Side-chain changes in a minibinder against a Mesonia DUF922 protein

The starting design was a 68-residue minibinder that lay along an exposed strand of its target, a DUF922 domain-containing protein from Mesonia. No assay was performed, and all structures and effects on binding are a model's predictions.

Target sequence: MRNISFILFFFGSFLGIAQENEEKLYWSETTLTWKDFKGKPDPTNPYQANTYSGFSFSWSLQNDADGRKFVYEIKSYFLPNQSWVKDGKETDYLLNHEQLHFDISDYYARKFNQELIDFDDSGSLKQVQQRLQKIYQKIENDRQTMQQKYDKETDHSKNKEAQQKWNEKVKDLLSQLPKLKN

Starting binder: MSRFAPFEYYGKIRIGSAEIRVRMIRRRGRLTLTIRIRNLEAEDLPEVREIASPTLEFFERLAERERQ

Here is the predicted structure of the unmutated complex.
């Protein structure tokens, strides 16, 4: 709510303000707690909890007399108001499972950041946008694939042996890439 | 599992005096695109159109992506 005065032009509804400035938790080595899961459980969903996490991609391109300047920022985040846990299921084990969903999102945010270090910003603005979109789509597709495989192999947290293997796998993957600034 | 996981895509481009901001956001199962153009002069419109076209095409592909 730090920018409430900045949002005065969004008079159409207070829901528009909430959607635009919805609370985010950025990834850090500090683990999630169940207090961060503020969403209403979906009674039609058979699973005990759900993590809504992803990453934001911001870029700008400026042509001036000194040439073209491309800058970017990628941050992974968790959405407390859309993430939920069912009453009576708030165990440490399940929290570890949900944390790993966020860790996987951060891994792919780190991968995306790595892809942009030597990004080719030459050519037409159309070509630059198409290159960015292609990288983004590949990263997002791969993230979704790993998230699906994680839930399938752990049987949505029910398979403890698989969970331990995935914990180690994701820890190793994260260690291979620089942390994002947050 | 969701093919429409939350994401935020922001672009900013300057063309002459014009500033073009692109925002694509997916939240609560809703995908939206916003394009804001400021200080556009007629001579820059062809280049601004070149920015808008691939943005709209990308948004269309995101919207057409469905579960199998």
């Amino acid at each position: 709510m730090r920018n409430i005065s900045f949002i005065l032009f969004f008079f159409g509804s207070f829901l528009g303000i909430a959607q635009e400035n919805e609370e985010k938790l950025y990834w850090s080595e500090t683990t999630l707690t169940w207090k961060d899961f503020k969403g209403k459980p979906d009674p039609t969903n058979p699973y005990q909890a759900n993590t809504y996490s992803g990453f934001s991609f911001s870029w700008s391109l400026q042509n001036d007399a000194d040439g073209r300047k491309f800058v970017y920022e990628i941050k992974s985040y968790f959405l407390p108001n859309q993430s939920w846990v069912k009453d009576g299921k708030e165990t440490d084990y399940l929290l570890n499972h949900e944390q790993l969903h966020f860790d996987i999102s951060d891994y792919y945010a780190r991968k995306f950041n790595q892809e942009l270090i030597d990004f080719d910003d030459s050519g037409s603005l159309k070509q630059v946008q198409q290159r960015l979109q292609k990288i983004y789509q590949k990263i997002e597709n791969d993230r979704q694939t790993m998230q699906q495989k994680y839930d399938k192999e752990t049987d949505h947290s029910k398979n403890k042996e698989a969970q331990q293997k995935w914990n180690e796998k994701v820890k190793d993957l994260l260690s291979q890439l620089p942390k994002l600034k947050n | 599992m969701s093919r429409f996981a939350p994401f935020e895509y922001y672009g900013k481009i300057r063309i002459g005096s014009a500033e073009i901001r692109v925002r694509m956001i997916r939240r609560r199962g809703r995908l939206t695109l916003t394009i804001r153009i400021r200080n556009l002069e007629a001579e820059d419109l062809p280049e601004v159109r070149e920015i808008a076209s691939p943005t709209l095409e990308f948004f269309e592909r995101l919207a057409e992506r469905e579960r199998q």

The binder's first strand paired through backbone hydrogen bonds with target Phe57, Trp59 and Leu61, while binder Glu8 formed a salt bridge with target Lys24. Its helix rested against the target helix bearing Leu125, Gln129, Gln133 and Tyr136, and its N-terminal loop lay near target Tyr52. Each variant was compared with the baseline, the best design up to that point.

Carrying arginine in place of Tyr10, alanine in place of Gly11 and asparagine in place of Pro54, the binder was predicted to bind better than the starting design. Arg10 preserved the strand pairing, and the methyl group of Ala11 met target Trp59, which glycine had only grazed. In the helix, Asn54 hydrogen-bonded to target Gln129 and Gln133, as suits an amide among glutamines. The contributions could not be separated, and all three changes entered the baseline.

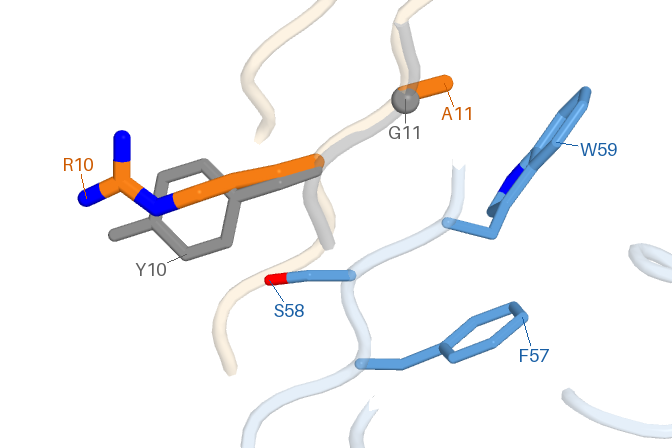
Arginine in place of Tyr10 and alanine in place of Gly11 beside target Phe57, Ser58 and Trp59, with old side chains gray, new ones orange and target residues blue. These views use one predicted model apiece and draw its polar contacts as dashes; the discussion ignores those that don't recur across predictions.

With alanine in place of Glu47, methionine in place of Glu50 and isoleucine in place of Phe58, binding was expected to decrease sharply. Among these helix positions, 47 had hardly engaged the target, and 50 still touched target Lys126, though without a complementary charge. Ile58 retained target Gln133 but lost Tyr136, possibly because it was shorter than the ring it replaced.

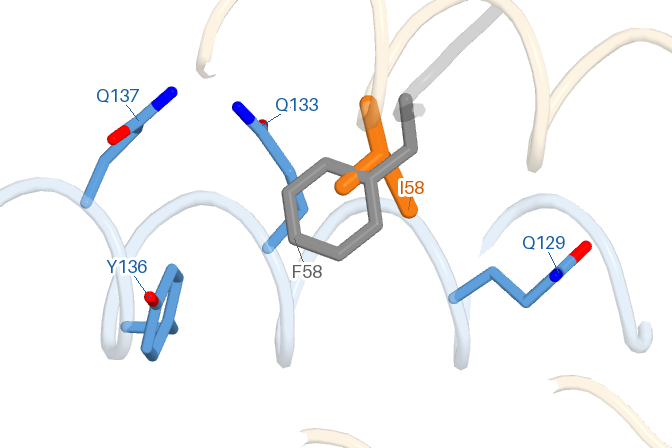
Isoleucine in place of Phe58, with target Gln129, Gln133, Tyr136 and Gln137.

In silico, glutamine in place of Met1, phenylalanine in place of Glu8, valine in place of Ile13 and methionine in place of Arg27 greatly lowered affinity. Gln1 gained hydrogen bonds around target Asn45, Ala49 and Thr51, and Met27 removed a positive charge near target Lys24. In the first strand, however, Phe8 gave up the salt bridge to Lys24 and the smaller Val13 no longer reached target Leu125. These losses may have outweighed the gains.

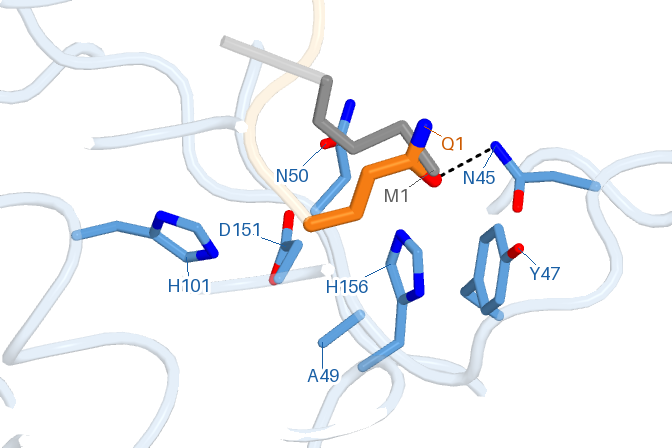
Glutamine in place of Met1 near target Asn45, Tyr47 and His156, with the old binder laid onto the new pose.

Carrying threonine in place of Met1, leucine in place of Arg10, methionine in place of Asn54 and threonine in place of Phe58, the binder was severely impaired in predicted binding. It shifted on the target, and the backbone bonds from its positions 10 and 14 disappeared. Met54 made no hydrogen bonds to the target glutamines, although Thr58 bonded to Gln133 and Thr1 to target Asn50. The disrupted strand pairing offered a plausible explanation.

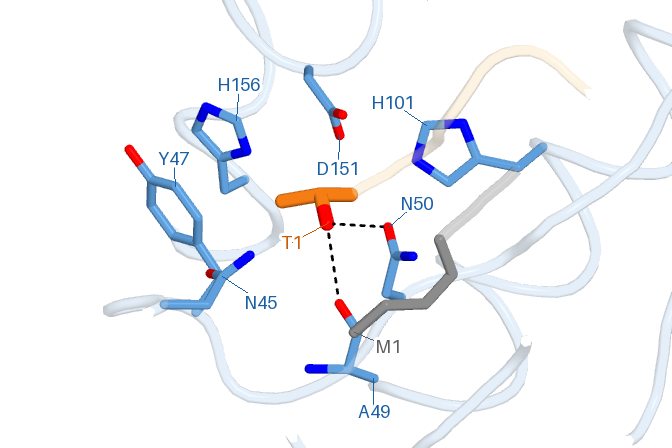
Threonine in place of Met1 near target Tyr47, Ala49 and Asn50, with the old binder laid onto the new pose.

With asparagine in place of Phe4, glutamine in place of Arg14 and alanine in place of both Arg65 and Arg67, binding was expected to stay level with the baseline. Loop position 4 remained marginal, and position 67 stayed clear of the target. Gln14 lost the backbone bond to target Leu61, and Ala65 a hydrogen bond to target Asn141, suggesting some tolerance at the ends of the strand and helix. The baseline was retained.

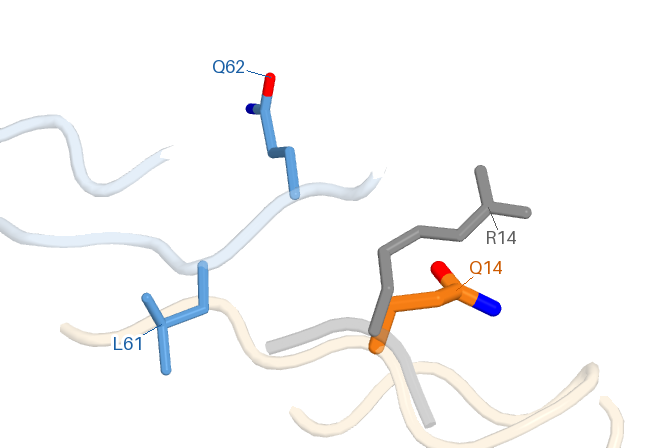
Glutamine in place of Arg14, with target Leu61 and Gln62.

In silico, leucine in place of Phe4, lysine in place of Arg14 and valine in place of Ile51 left affinity about the same. Leu4 only brushed target Tyr52, and Lys14 reproduced the arginine's contacts. In the helix, Val51 lost target Lys126 but kept Leu125 and Gln129, so a smaller hydrophobic group appeared sufficient. None was carried forward.

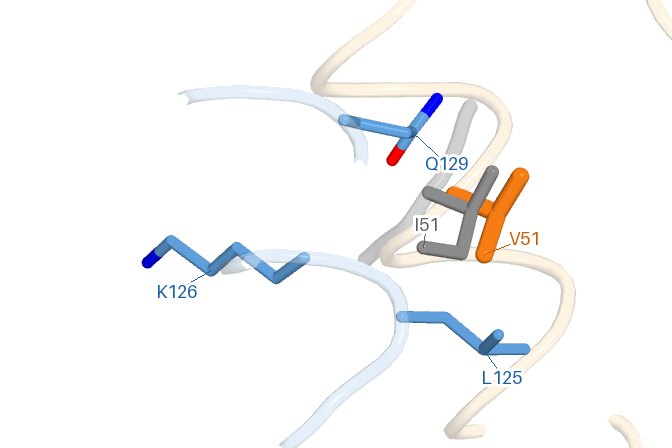
Valine in place of Ile51, with target Leu125, Lys126 and Gln129.

Carrying phenylalanine in place of Met1, proline in place of Arg27 and histidine in place of Glu47, the binder was predicted to bind far more weakly. Phe1 added contacts, including target His156, while His47 lay away from the target. Proline, which lacks a backbone amide hydrogen, may have distorted the binder's second strand, since neighboring Arg28 lost its hold on target Gln82.

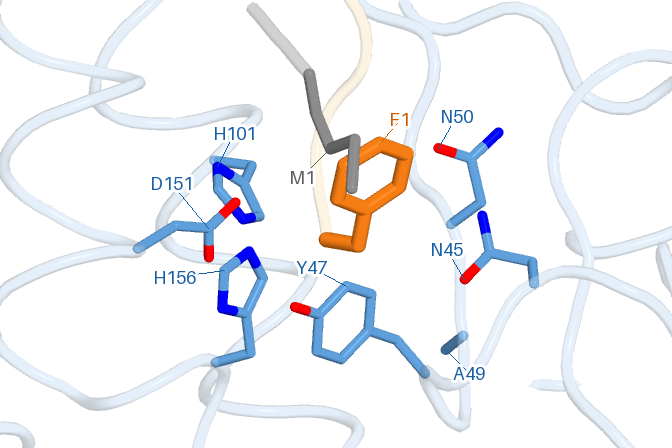
Phenylalanine in place of Met1 near target Tyr47, Ala49 and His156, with the old binder laid onto the new pose.

With tryptophan in place of both Glu8 and Arg14 and threonine in place of Leu62, binding was expected to fall steeply. Trp8 lay against target Glu20 and Lys24 but could form no salt bridge. Trp14 preserved the strand pairing, and Thr62 lost a faint contact with target Tyr136. The binder also shifted, and its Pro6 left target Tyr52, Ser53 and Tyr77, perhaps to accommodate the added bulk.

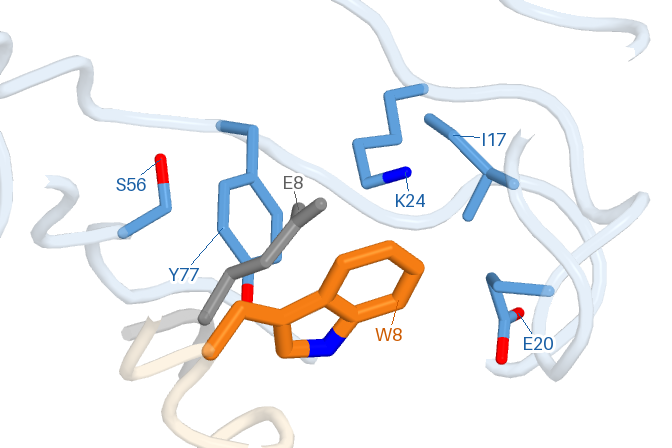
Tryptophan in place of Glu8, with target Glu20, Lys24, Ser56 and Tyr77.

In silico, tyrosine in place of Arg10, threonine in place of Lys12, leucine in place of Ile20 and threonine in place of Asn54 did not appreciably alter affinity. Tyr10 and Thr12 kept the same backbone bonds, which need no particular side chain, and position 20 lay outside the interface. Thr54 still touched target Gln129 but lost the asparagine's hydrogen bonds, suggesting that these were not essential. The baseline stood.

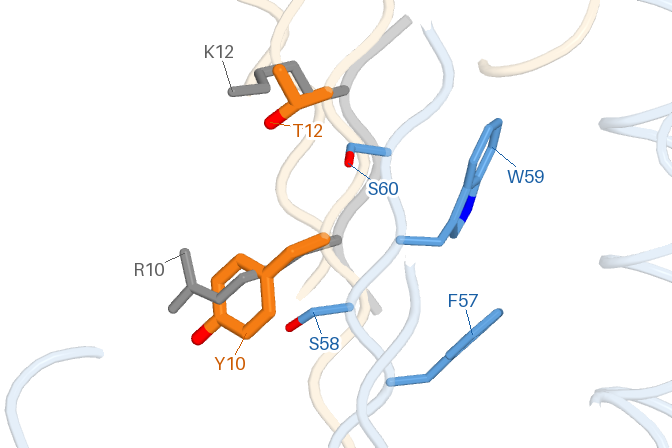
Tyrosine in place of Arg10 and threonine in place of Lys12, with target Phe57, Ser58, Trp59 and Ser60.

Carrying leucine in place of Phe4, lysine in place of Glu8 and methionine in place of Ile51, the binder was greatly impaired in modelled binding. Leu4 had already been tolerated, and Met51 kept the same contacts as the earlier valine. Lys8 set a positive charge beside target Lys24, where the salt bridge had been. This reversal was the likeliest cause, in keeping with the other replacements of Glu8.

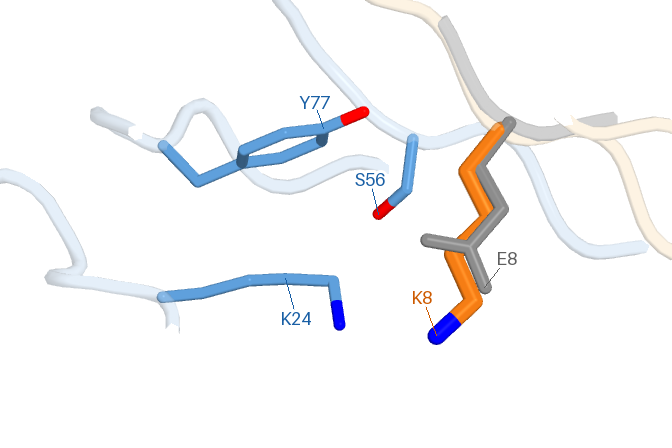
Lysine in place of Glu8, with target Lys24, Ser56 and Tyr77.

With phenylalanine in place of Ala11, lysine in place of Arg27 and tyrosine in place of Thr55, binding was expected to decrease. Lys27 gained a salt bridge with target Glu22, while Tyr55 touched target Gln129 without the former hydrogen bond. Phe11 reached target Ser60 and Leu125, but binder Lys12 lost its backbone bond to target Leu61 and binder Ile13 left Trp59. The large ring may have crowded the paired strands.

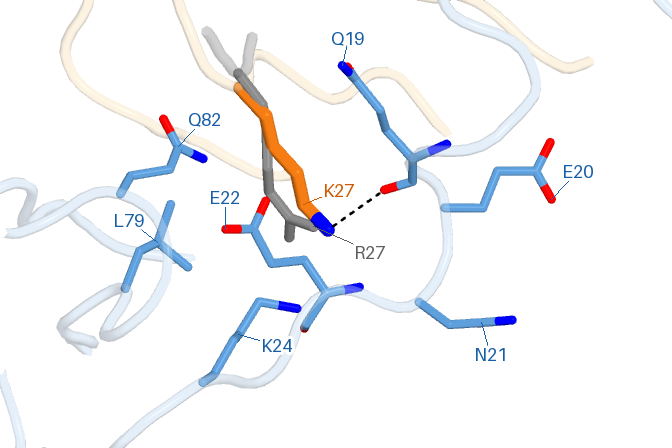
Lysine in place of Arg27, with target Glu20, Glu22, Lys24 and Leu79.

In silico, histidine in place of Arg3, glycine in place of Ala5 and alanine in place of Pro6 left affinity roughly level. His3 and Gly5 made only glancing contacts from the N-terminal loop. Ala6 kept the proline's position against target Tyr52, Tyr77 and Leu79 and added a backbone bond to Ser53. That bond brought no evident benefit, and the changes were not kept.

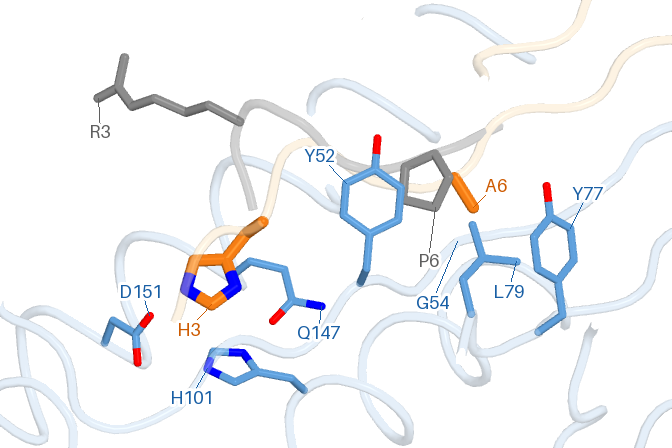
Alanine in place of Pro6 and histidine in place of Arg3, with target Tyr52, Tyr77, Leu79 and His101.

Carrying proline in place of Arg3, threonine in place of Pro6, leucine in place of Phe7 and alanine in place of Thr55, the binder was improved in predicted binding. Thr6 stayed against target Tyr52, Tyr77 and Leu79 while hydrogen-bonding to Tyr77, Arg143 and the Ser53 backbone. Its mix of methyl and hydroxyl groups may have suited this partly polar site. Pro3 hardly reached the target, Leu7 loosened a contact with target Tyr136 as binder Tyr9 gained one, and Ala55 gave up the bond to target Gln129. This variant became the baseline.

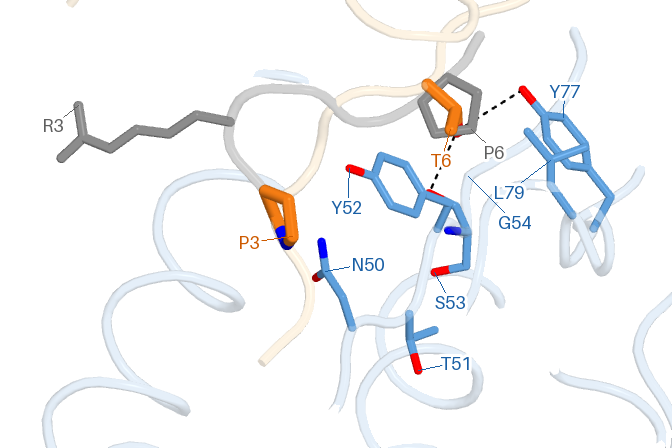
Threonine in place of Pro6 and proline in place of Arg3, with target Asn50, Tyr52, Ser53, Tyr77 and Leu79.

With asparagine in place of Phe4, phenylalanine in place of Leu7 and leucine in place of Phe58, binding was expected to increase. The binder shifted, and Asn4 traded a contact with target Gln144 for hydrogen bonds to target Asn50 and the Thr51 backbone. The restored Phe7 met target Glu140 and bonded through its backbone to Tyr77, while Leu58 added target Gln137 to Gln133 and Tyr136. Asn4 had appeared earlier in a neutral variant, so any benefit from it probably depended on its surroundings. All three changes were carried forward.

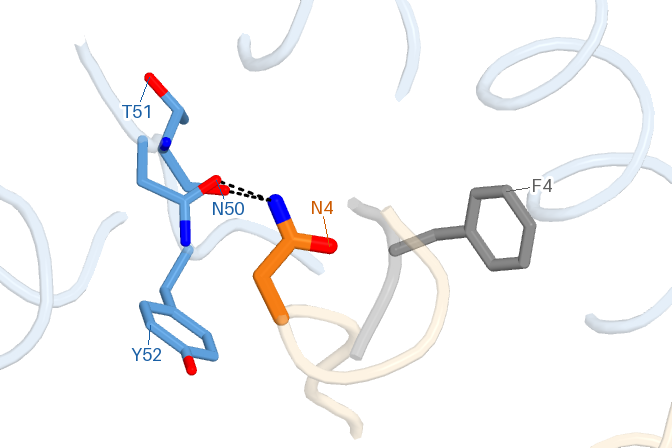
Asparagine in place of Phe4 near target Asn50, Thr51 and Tyr52, with the old binder laid onto the new pose.

In silico, valine in place of Leu40, lysine in place of Glu41 and methionine in place of Leu62 made little difference to affinity. The new loop residues at 40 and 41 did not engage the target. Met62 exchanged target Tyr136 for Gln137 and Glu140, apparently an even trade, and the baseline was retained.

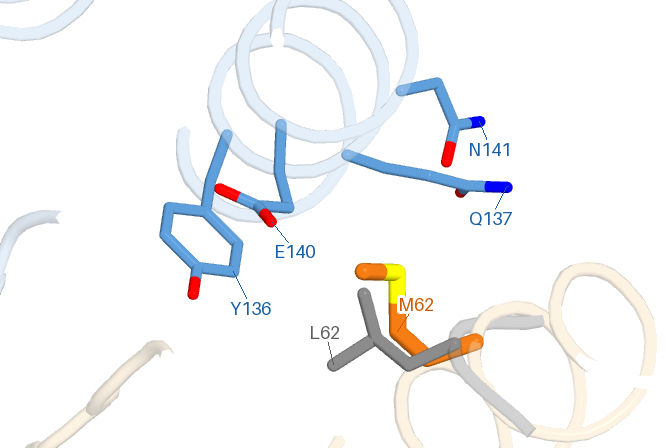
Methionine in place of Leu62, with target Tyr136, Gln137, Glu140 and Asn141.

Carrying glutamine in place of Glu50, glutamate in place of Asn54 and tyrosine in place of Leu58, the binder was predicted to bind much more weakly. Neutral Gln50 lost a salt bridge with target Lys126, and Glu54 hydrogen-bonded to target Gln130 but no longer to Gln129 or Gln133. Tyr58 lost target Tyr136 and Gln137. The binder moved, its Asn4 and Thr6 leaving target Tyr52, which suggested that a poorer helix fit had disturbed the distant loop.

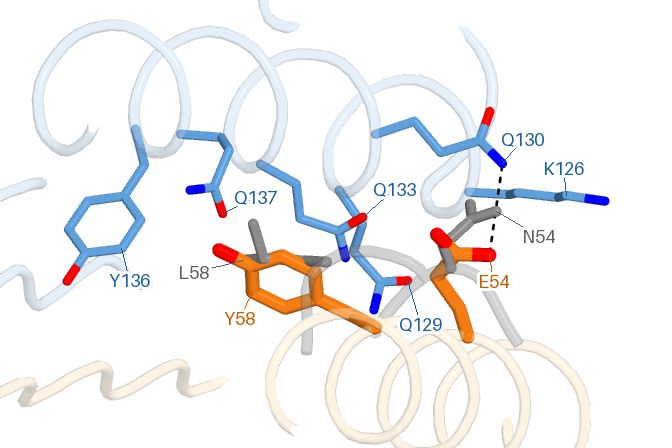
Glutamate in place of Asn54 and tyrosine in place of Leu58, with target Gln129, Gln130, Gln133 and Tyr136.

With glutamine in place of Arg27, phenylalanine in place of Arg36 and leucine in place of Arg38, binding was expected to stay level. Gln27 removed the like charge near target Lys24 and touched Glu22, but lost target Leu79 and a bond to the Gln19 backbone, effects that may have cancelled. Positions 36 and 38 in the third strand lost only slight contacts. The changes were not adopted.

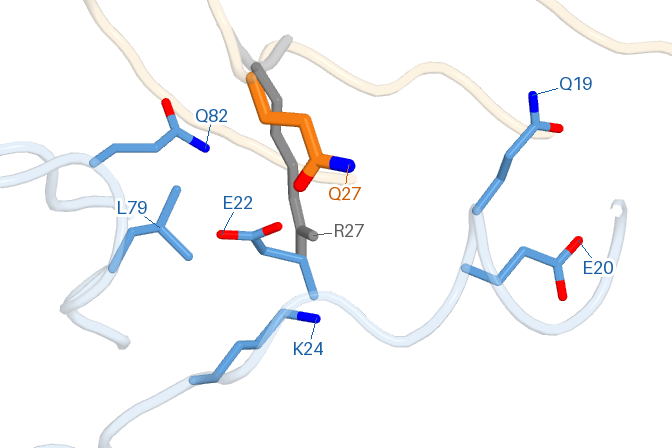
Glutamine in place of Arg27, with target Gln19, Glu22, Lys24 and Leu79.

The best design overall differed from the start by Pro3, Asn4, Thr6, Arg10, Ala11, Asn54, Ala55 and Leu58. It was predicted to bind far better, with a confidently modelled interface.

Final binder: MSPNATFEYRAKIRIGSAEIRVRMIRRRGRLTLTIRIRNLEAEDLPEVREIASNALELFERLAERERQ

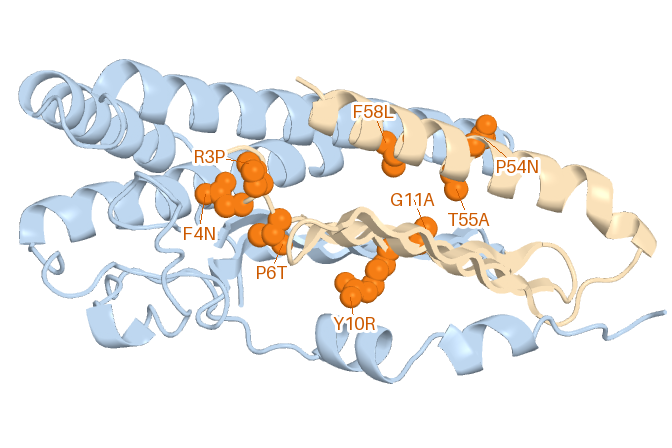
The final complex, with the target pale blue, the binder pale orange and side chains that differ from the start as orange spheres.

Because changes came in groups, the preferences at single positions remain inferences. The predictions favored a binder strand paired with target residues 55 to 61, with glutamate at position 8 facing target Lys24, and Tyr9, a small Ala11 and hydrophobic Ile13 against target Trp59. Positions 10, 12 and 14 accepted several side chains. In the loop, the favored residues were small and polar, with Asn4 by target Asn50 and Thr6 by target Tyr77. In the helix, they were a hydrophobic residue at 51 against target Leu125, asparagine or threonine at 54 by target Gln129, and leucine at 58 against target Tyr136.

The predictions disfavored variants with aromatic or positive residues at 8, a large ring at 11, proline at 27, an uncharged residue at 50, or isoleucine, threonine or tyrosine at 58. Added contacts at position 1 never rescued a variant, so the models favored preserving the paired strand, the Glu8 salt bridge and the fit of the helix over extending the interface at its edge.